# Editing a nanobody against a putative pterin-4-alpha-carbinolamine dehydratase from Chloroflexota

Target: MKELLYKSEIEAALADLHGWHYMKGCIVKTVKTEGFLKAISFVNSVAKLSEDQSHHPQISINFSKVSLCVTTHDAGGITKKDIELARKIDHIKC

Starting nanobody, numbered sequentially: EVQLVESGGGTVQPGGSLRLSCEVSGTTISDNFVGWDRQAPGKQRELVATINRRGRINYADSVKGRFAISRDKDKNTVYLEMNNLKPEDTAVYYCDVVYFNRLLGEYEESWGQGTQVTVSS

Co-folded model of the target and the binder:
């Protein structure tokens, strides 16, 4: 069973990322932007990456704040796909 | 506010069984990630079992085939049936939930106070 990552593997991978936290079942990040239009621009960039990876986060927008929850639902936990998407999201300028 | 209350712990002999319950208030368990962790004295907290939003269940390798997680949406309650208990299963068991806090605009994780399970010979 190599699809699901153990907690220690997840935490090691997140140590190289910015602002991602492991919570049971998903990895989460909240991004505060400079305003609503910047938040939407950030979300559009996330959407493009998600389509390119065929892997989509749960996205919530509260004015200038964007919250992301990334998980692999069919696996029931965190896989390398979740880490890869989170890493690419970290390269988005906001 | 989200609250979780665990119950059903106790002391049993090796090979015994227990059923843990976790009543959740302040959020709906069927919309969230729920599960059980445990922590033995002097050890790190470890995952035991989870149910995700789609109902996919996962177990730690050490409990597969012996433990069963389930939920009752009408009672907003998560269960852990523990069979063929071993001394290594001795720990405080915590129910937890990951939910979106609409006031903060962030995901949060909440745990109960825990219930003690002791397996002694």
């Amino acid at each position: 069973m190599k699809e699901l990552l153990y907690k220690s593997e997840i935490e090691a991978a997140l140590a190289d990322l910015h602002g991602w936290h492991y919570m049971k079942g998903c990895i989460v990040k909240t991004v505060k932007t400079e305003g609503f239009l910047k938040a939407i621009s950030f979300v559009n960039s996330v959407a493009k990456l998600s389509e390119d990876q065929s892997h989509h986060p749960q996205i919530s927008i509260n004015f200038s704040k964007v919250s992301l929850c990334v998980t692999t639902h069919d696996a029931g936990g965190i896989t390398k796909k979740d880490i890869e998407l989170a890493r690419k999201i970290d390269h988005i300028k906001c | 506010e989200v609250q979780l209350v665990e119950s059903g712990g106790g002391t049993v002999q090796p090979g015994g069984s227990l059923r843990l319950s976790c009543e959740v208030s302040g959020t709906t368990i069927s919309d969230n990630f729920v599960g059980w962790d445990r922590q033995a004295p002097g050890k790190q907290r470890e995952l035991v079992a989870t149910i995700n939003r789609r109902g996919r269940i996962n177990y730690a390798d050490s409990v597969k085939g012996r433990f069963a997680i389930s939920r009752d949406k009408d009672k907003n309650t998560v269960y852990l049936e523990m069979n063929n208990l071993k001394p290594e299963d001795t720990a405080v068991y915590y129910c937890d939930v990951v939910y979106f806090n609409r006031l903060l605009g962030e995901y949060e994780e909440s745990w109960g106070q825990g219930t003690q399970v002791t397996v002694s010979s």

All structures and binding outcomes here are computer predictions, not measurements.

## R54→W/R102→N

The parent sequence, meaning the best so far, is initially the starting nanobody. Its CDR2 residue R54 contacts target H73 and salt-bridges D74, while R102 in CDR3 grazes target N62. Which way do these edits push predicted binding?

Result: Essentially nowhere, so the parent stays. W54 meets target T71 and H73, and N102's backbone hydrogen-bonds to target N62. Binder R56 takes over the salt bridge, perhaps compensating.

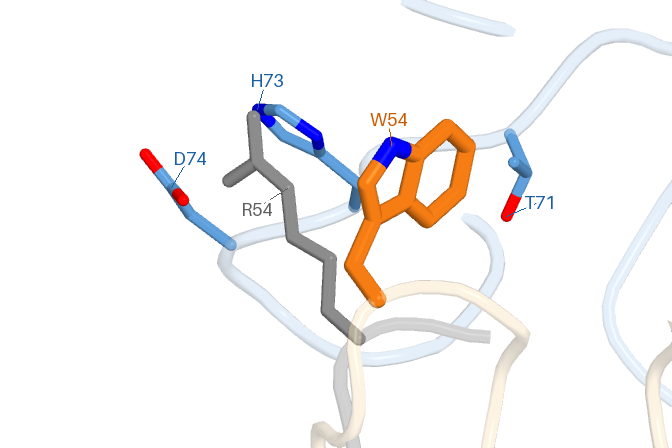
R54→W near target T71, H73 and D74, with the old side chain gray, the new orange and target residues blue. These views use one predicted model apiece and draw its polar contacts as dashes; the text goes by what most predictions agree on, which may be fewer bonds.

## F100→L/Y107→Q

In CDR3, F100 rests against target S60, and Y107 covers target V28, Q58, S67, L68 and C69. Is this candidate predicted to gain binding?

Result: No, it loses heavily, with no reliable pose. Removing both rings probably leaves the target's strands poorly covered.

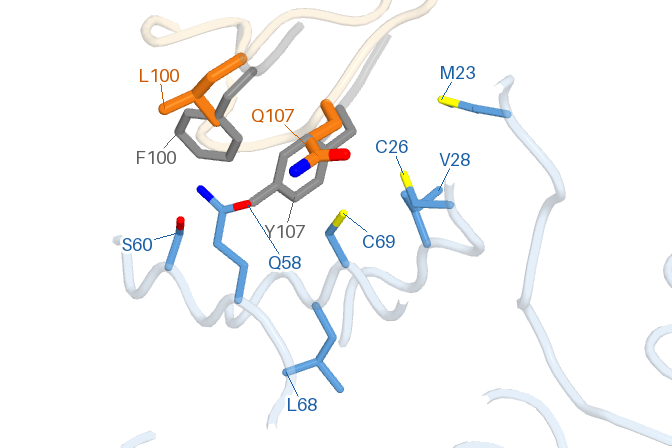
F100→L/Y107→Q overlaid on the parent's pose, near target V28, Q58 and S60.

## F33→N/Y107→F

F33 in CDR1 touches target G25, C26 and T71, while Y107 lies across the strands. Is this candidate expected to outperform the parent sequence?

Result: Yes, and both edits carry forward. N33 hydrogen-bonds to the backbone of target K24 and G25. F107 keeps tyrosine's contacts and adds target M23. An amide may suit the exposed backbone, and a ring without a hydroxyl the largely nonpolar patch, but their contributions cannot be separated.

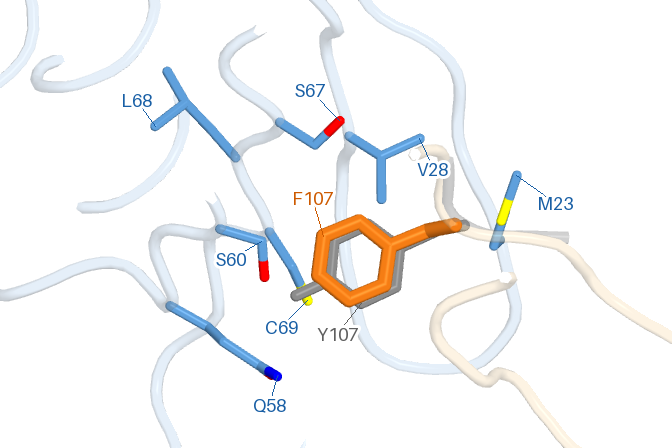
Y107→F among target M23, V28, Q58 and C69.

## R56→K

R56 in CDR2 touches target D74 and G76 and hydrogen-bonds to D74's backbone. Where does lysine take predicted binding?

Result: Upward, and K56 is kept. It lacks the hydrogen bond but lies along target D74, A75 and G76. A slimmer positive side chain may fit this loop better.

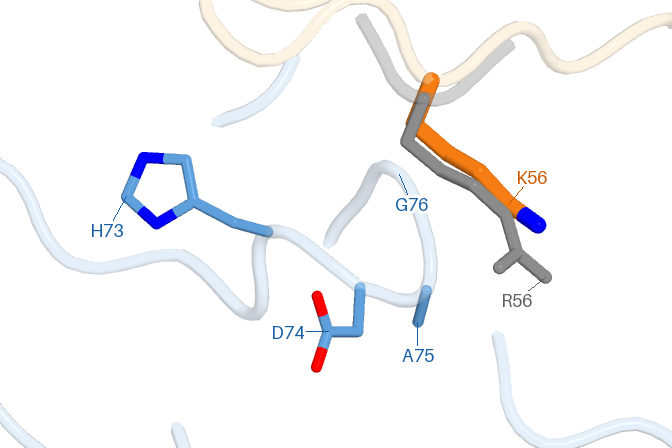
R56→K beside target D74, A75 and G76.

## I29→V/G105→T

I29 in CDR1 has no lasting target contact. In CDR3, G105's backbone hydrogen-bonds to target S67. Does this count as a predicted gain of binding?

Result: Yes, and both edits join the parent sequence. T105 trades that bond for one to target N62 and nestles against N62 and K65. Its hydroxyl and methyl offer a plausible explanation, though V29, still without steady contact, could help indirectly.

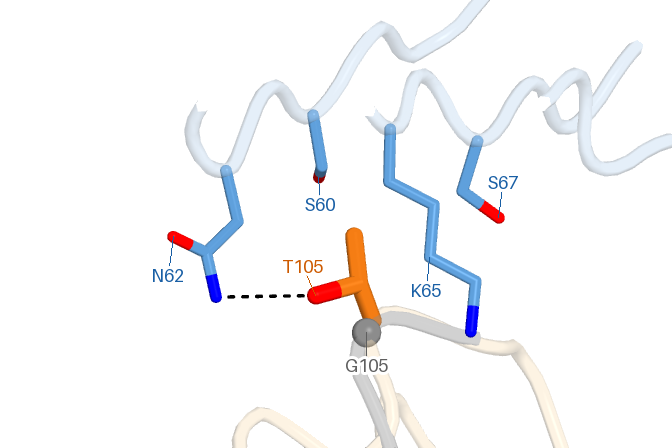
G105→T near target N62, K65 and S67.

## N58→V/V98→L

N58 in CDR2 touches target L4 and hydrogen-bonds to the backbone of A75 and G76. V98 in CDR3 meets target M23 and K24. Does the candidate beat its parent in predicted binding?

Result: No, they perform alike, and the parent stays. V58 touches target L4 and G76 without hydrogen bonding, while L98 additionally reaches target C26. Extra packing may offset the lost bonds.

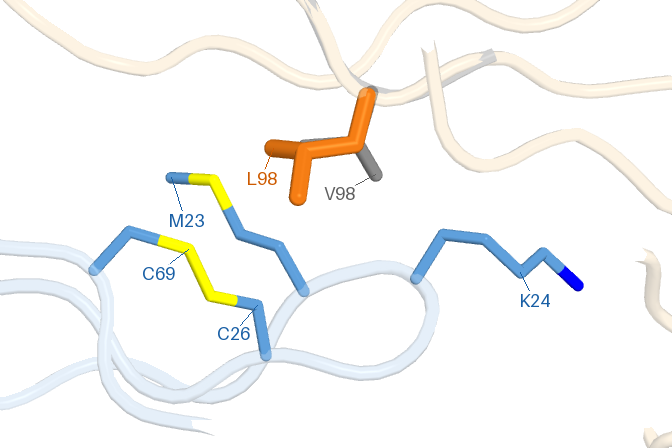
V98→L beside target M23, K24 and C26.

## F107→N

Binder F107 spans target V28, Q58, S67, L68 and C69. In which direction does asparagine move predicted binding?

Result: Sharply downward, leaving no dependable pose. This lone edit shows the position's importance: a small polar amide probably cannot replace the ring's broad nonpolar face.

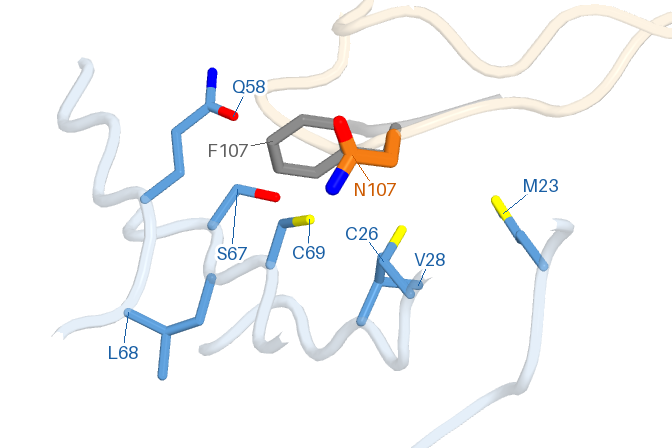
F107→N overlaid on the parent's pose, near target V28, Q58 and C69.

## R53→S/V98→L

R53 in CDR2 now only brushes target Q58 and H73, and binder V98 contacts target M23 and K24. Should we expect a gain of binding?

Result: No, the change is neutral and is not kept. S53 skims target H73, and L98 again reaches target C26. Both edits seem tolerable, although opposing effects could cancel.

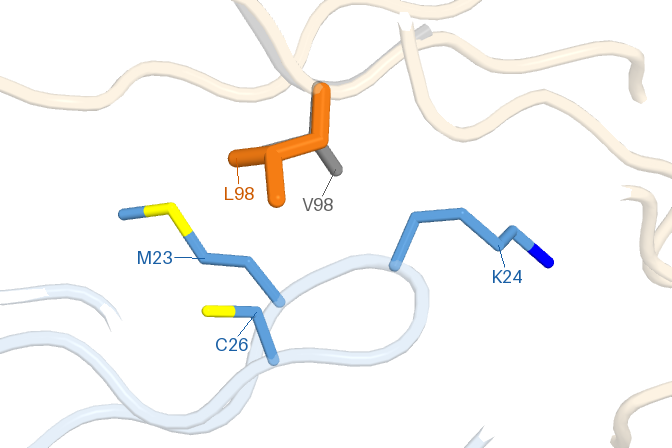
V98→L near target M23, K24 and C26.

## R53→H

Here the same lightly engaged arginine, near target Q58 and H73, changes alone. Is histidine predicted to outperform it?

Result: No, it underperforms. H53 settles against target H73, and the contacts do not explain the loss.

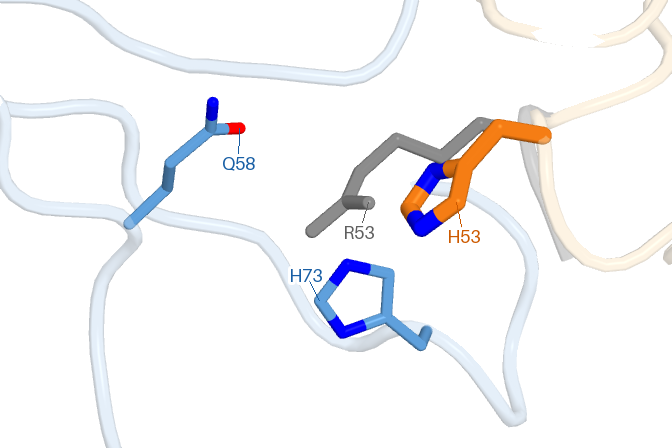
R53→H beside target Q58 and H73.

## G35→S/F107→L

G35 in CDR1 makes glancing contact with target K24, while binder F107 covers the patch around target V28 and C69. How does predicted binding shift?

Result: Far downward, with no trustworthy pose. Leucine is nonpolar but may lack the ring's flat reach. Serine could also crowd target K24, so neither edit takes sole blame.

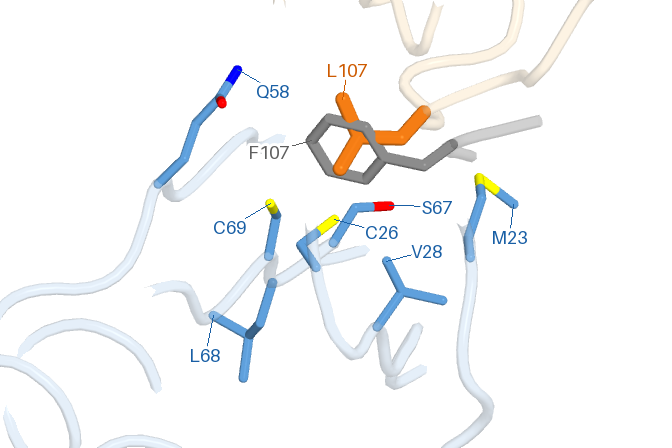
F107→L near target V28, Q58 and C69.

## L104→R

L104 in CDR3 hydrogen-bonds through its backbone to target K65. Is arginine a gain-of-binding edit in the prediction?

Result: No, it is neutral, and leucine stays. R104 makes the same backbone bond, suggesting that the side chain matters little.

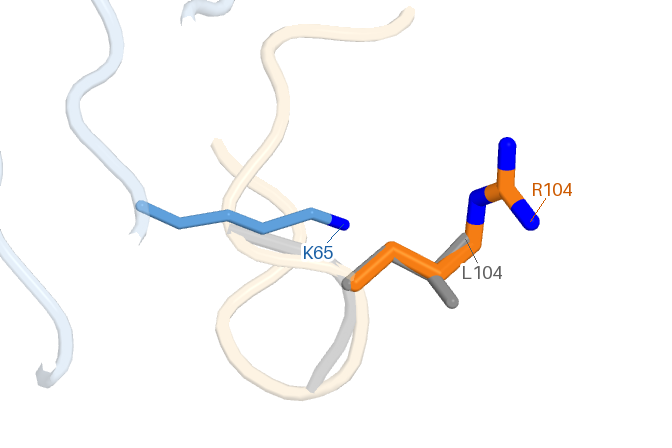
L104→R beside target K65.

## N33→L/D96→E

Both binder residues engage target K24: N33 bonds to its backbone, and D96 in CDR3 contacts it and forms a salt bridge. Is the candidate expected to outdo the parent sequence?

Result: No, it falls far short. E96 keeps the bridge, but L33 touches target K24 and G25 without hydrogen bonding. Binder E109 also loses its bond to that lysine's backbone. Leucine's lack of polar groups, glutamate's extra length, or both may disrupt this network.

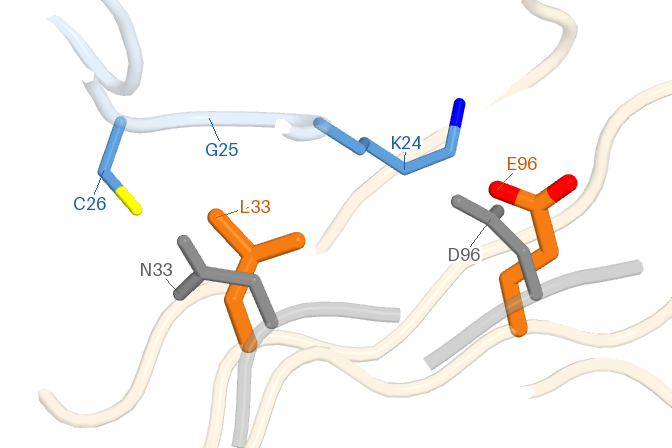
N33→L/D96→E around target K24, G25 and C26.

## T105→A/F107→Y

Binder T105 bonds to target N62 and touches K65, while binder F107's contacts include target Q58. Which way does this pair send predicted binding?

Result: Steeply downward. A105 still touches target N62 but hydrogen-bonds to S67 through its backbone instead. Y107 misses target Q58. Losing one hydroxyl and restoring another could each contribute.

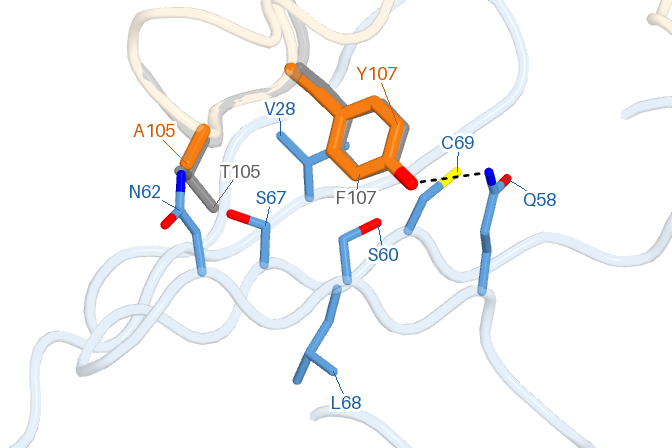
T105→A/F107→Y near target Q58, N62 and S67.

## F100→H

Binder F100 leans on target S60. Does histidine bring a predicted gain of binding?

Result: No, it brings a loss. H100 adds hydrogen bonds to target S60 and S67, but binder E106 loses its salt bridge to target K65. A nonpolar ring may support this part of CDR3 better.

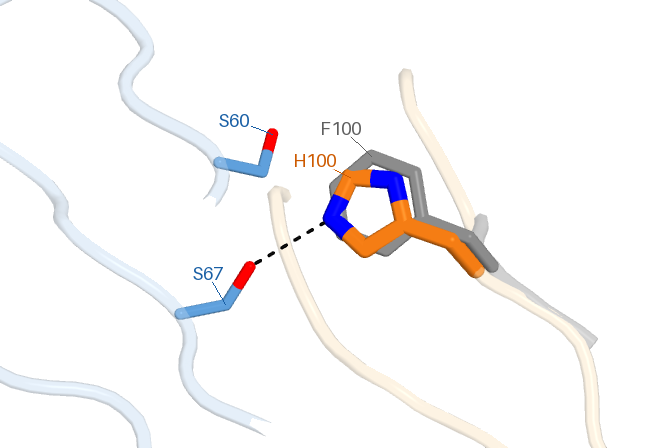
F100→H beside target S60 and S67.

## N33→D/N52→D

Binder N33 and CDR2's N52 hydrogen-bond to the backbone of target K24 and H73, respectively. Are aspartates predicted to outperform them?

Result: No, they do far worse, and no convincing pose emerges. Aspartate cannot donate hydrogen bonds as asparagine does, and its charge may sit badly against backbone carbonyls at either site.

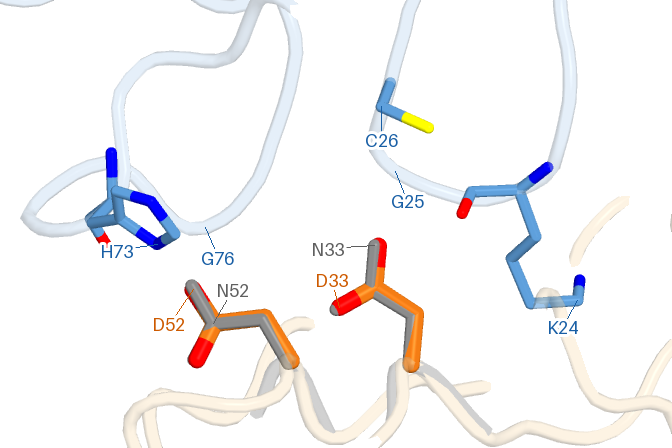
N33→D/N52→D overlaid on the parent's pose, near target K24 and H73.

## R53→T/D96→Y

Binder R53 lightly touches target Q58 and H73, and binder D96 pairs with the charge of target K24. Where does predicted binding go?

Result: Downward. T53 hydrogen-bonds to target H73. Y96 touches target K24 without a salt bridge, and binder T50 loses contact with that lysine. The missing charge pair is a likely cause, though threonine may contribute.

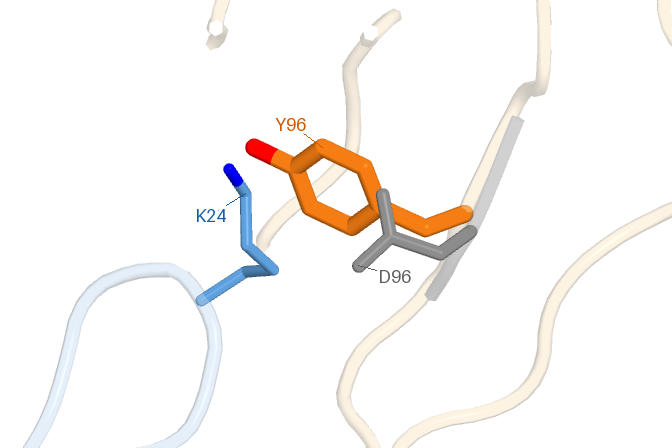
D96→Y beside target K24.

## R54→Q/V98→D

Binder R54 lies against target H73, and binder V98 against target M23 and K24. Is this a gain-of-binding candidate in the model?

Result: No, it shows a large loss. Q54 keeps its contact. D98 bonds to the backbone of target K24 and G25, while binder N33 and T105 lose their bonds to target K24 and N62, respectively. A charge beside nonpolar target M23 may be costly, but that edit is not tested alone.

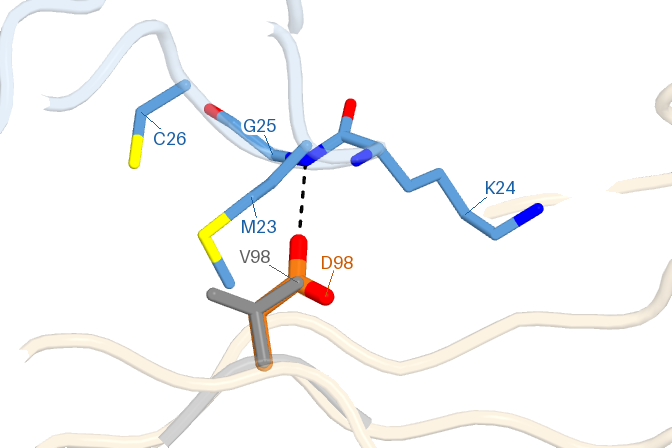
V98→D among target M23, K24, G25 and C26.

## F100→W

Binder F100 sits against target S60. Is tryptophan expected to outperform it?

Result: No, it underperforms. W100 also reaches target S67, while binder T105 swaps packing against target K65 for a hydrogen bond. Like histidine, the larger ring may unsettle neighboring CDR3 contacts.

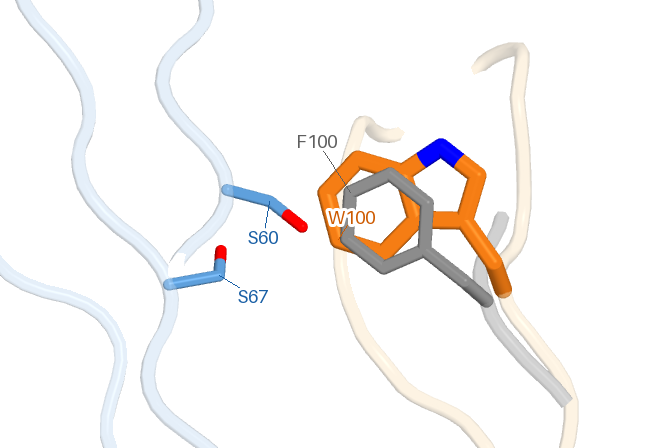
F100→W beside target S60 and S67.

## The overall best design

The best design carries I29→V/F33→N/R56→K/G105→T/Y107→F. It is predicted to bind far better than the start, with moderate confidence in the modelled interface.

Final sequence: EVQLVESGGGTVQPGGSLRLSCEVSGTTVSDNNVGWDRQAPGKQRELVATINRRGKINYADSVKGRFAISRDKDKNTVYLEMNNLKPEDTAVYYCDVVYFNRLLTEFEESWGQGTQVTVSS

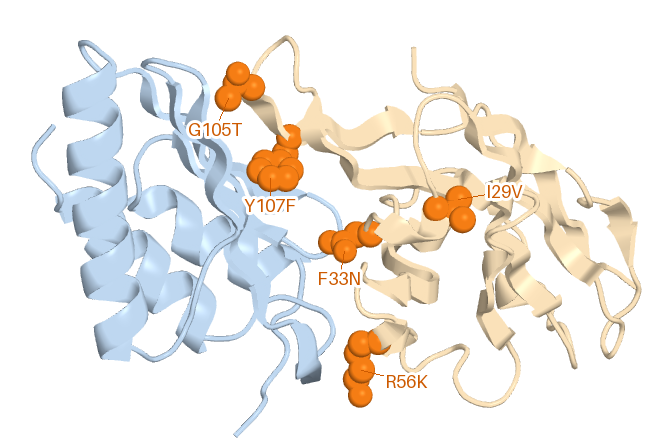
The final complex, with target pale blue, binder pale orange and changed side chains as orange spheres.

## What this target wants

Across the target's strands, the predictions favor phenylalanine at binder 107, covering target V28, Q58 and S67 through C69, and at binder 100, against target S60. Binder T105 and E106 provide polar partners for target N62 and K65.

Around target K24, they favor acidic binder D37 and D96 for its charge, N33 for its backbone, and valine or leucine at binder 98 beside target M23. Along the target's H73 to G76 segment, the favored design places binder N52 and N58 against the backbone, with lysine at 56. Binder 104 appears more permissive.

The predictions argue against asparagine at binder 107, histidine or tryptophan at 100, and histidine at 53. Evidence from paired edits also cautions against other replacements at 107, replacing D96, and aspartate at 33, 52 or 98. Extra contacts alone do not ensure better predicted binding.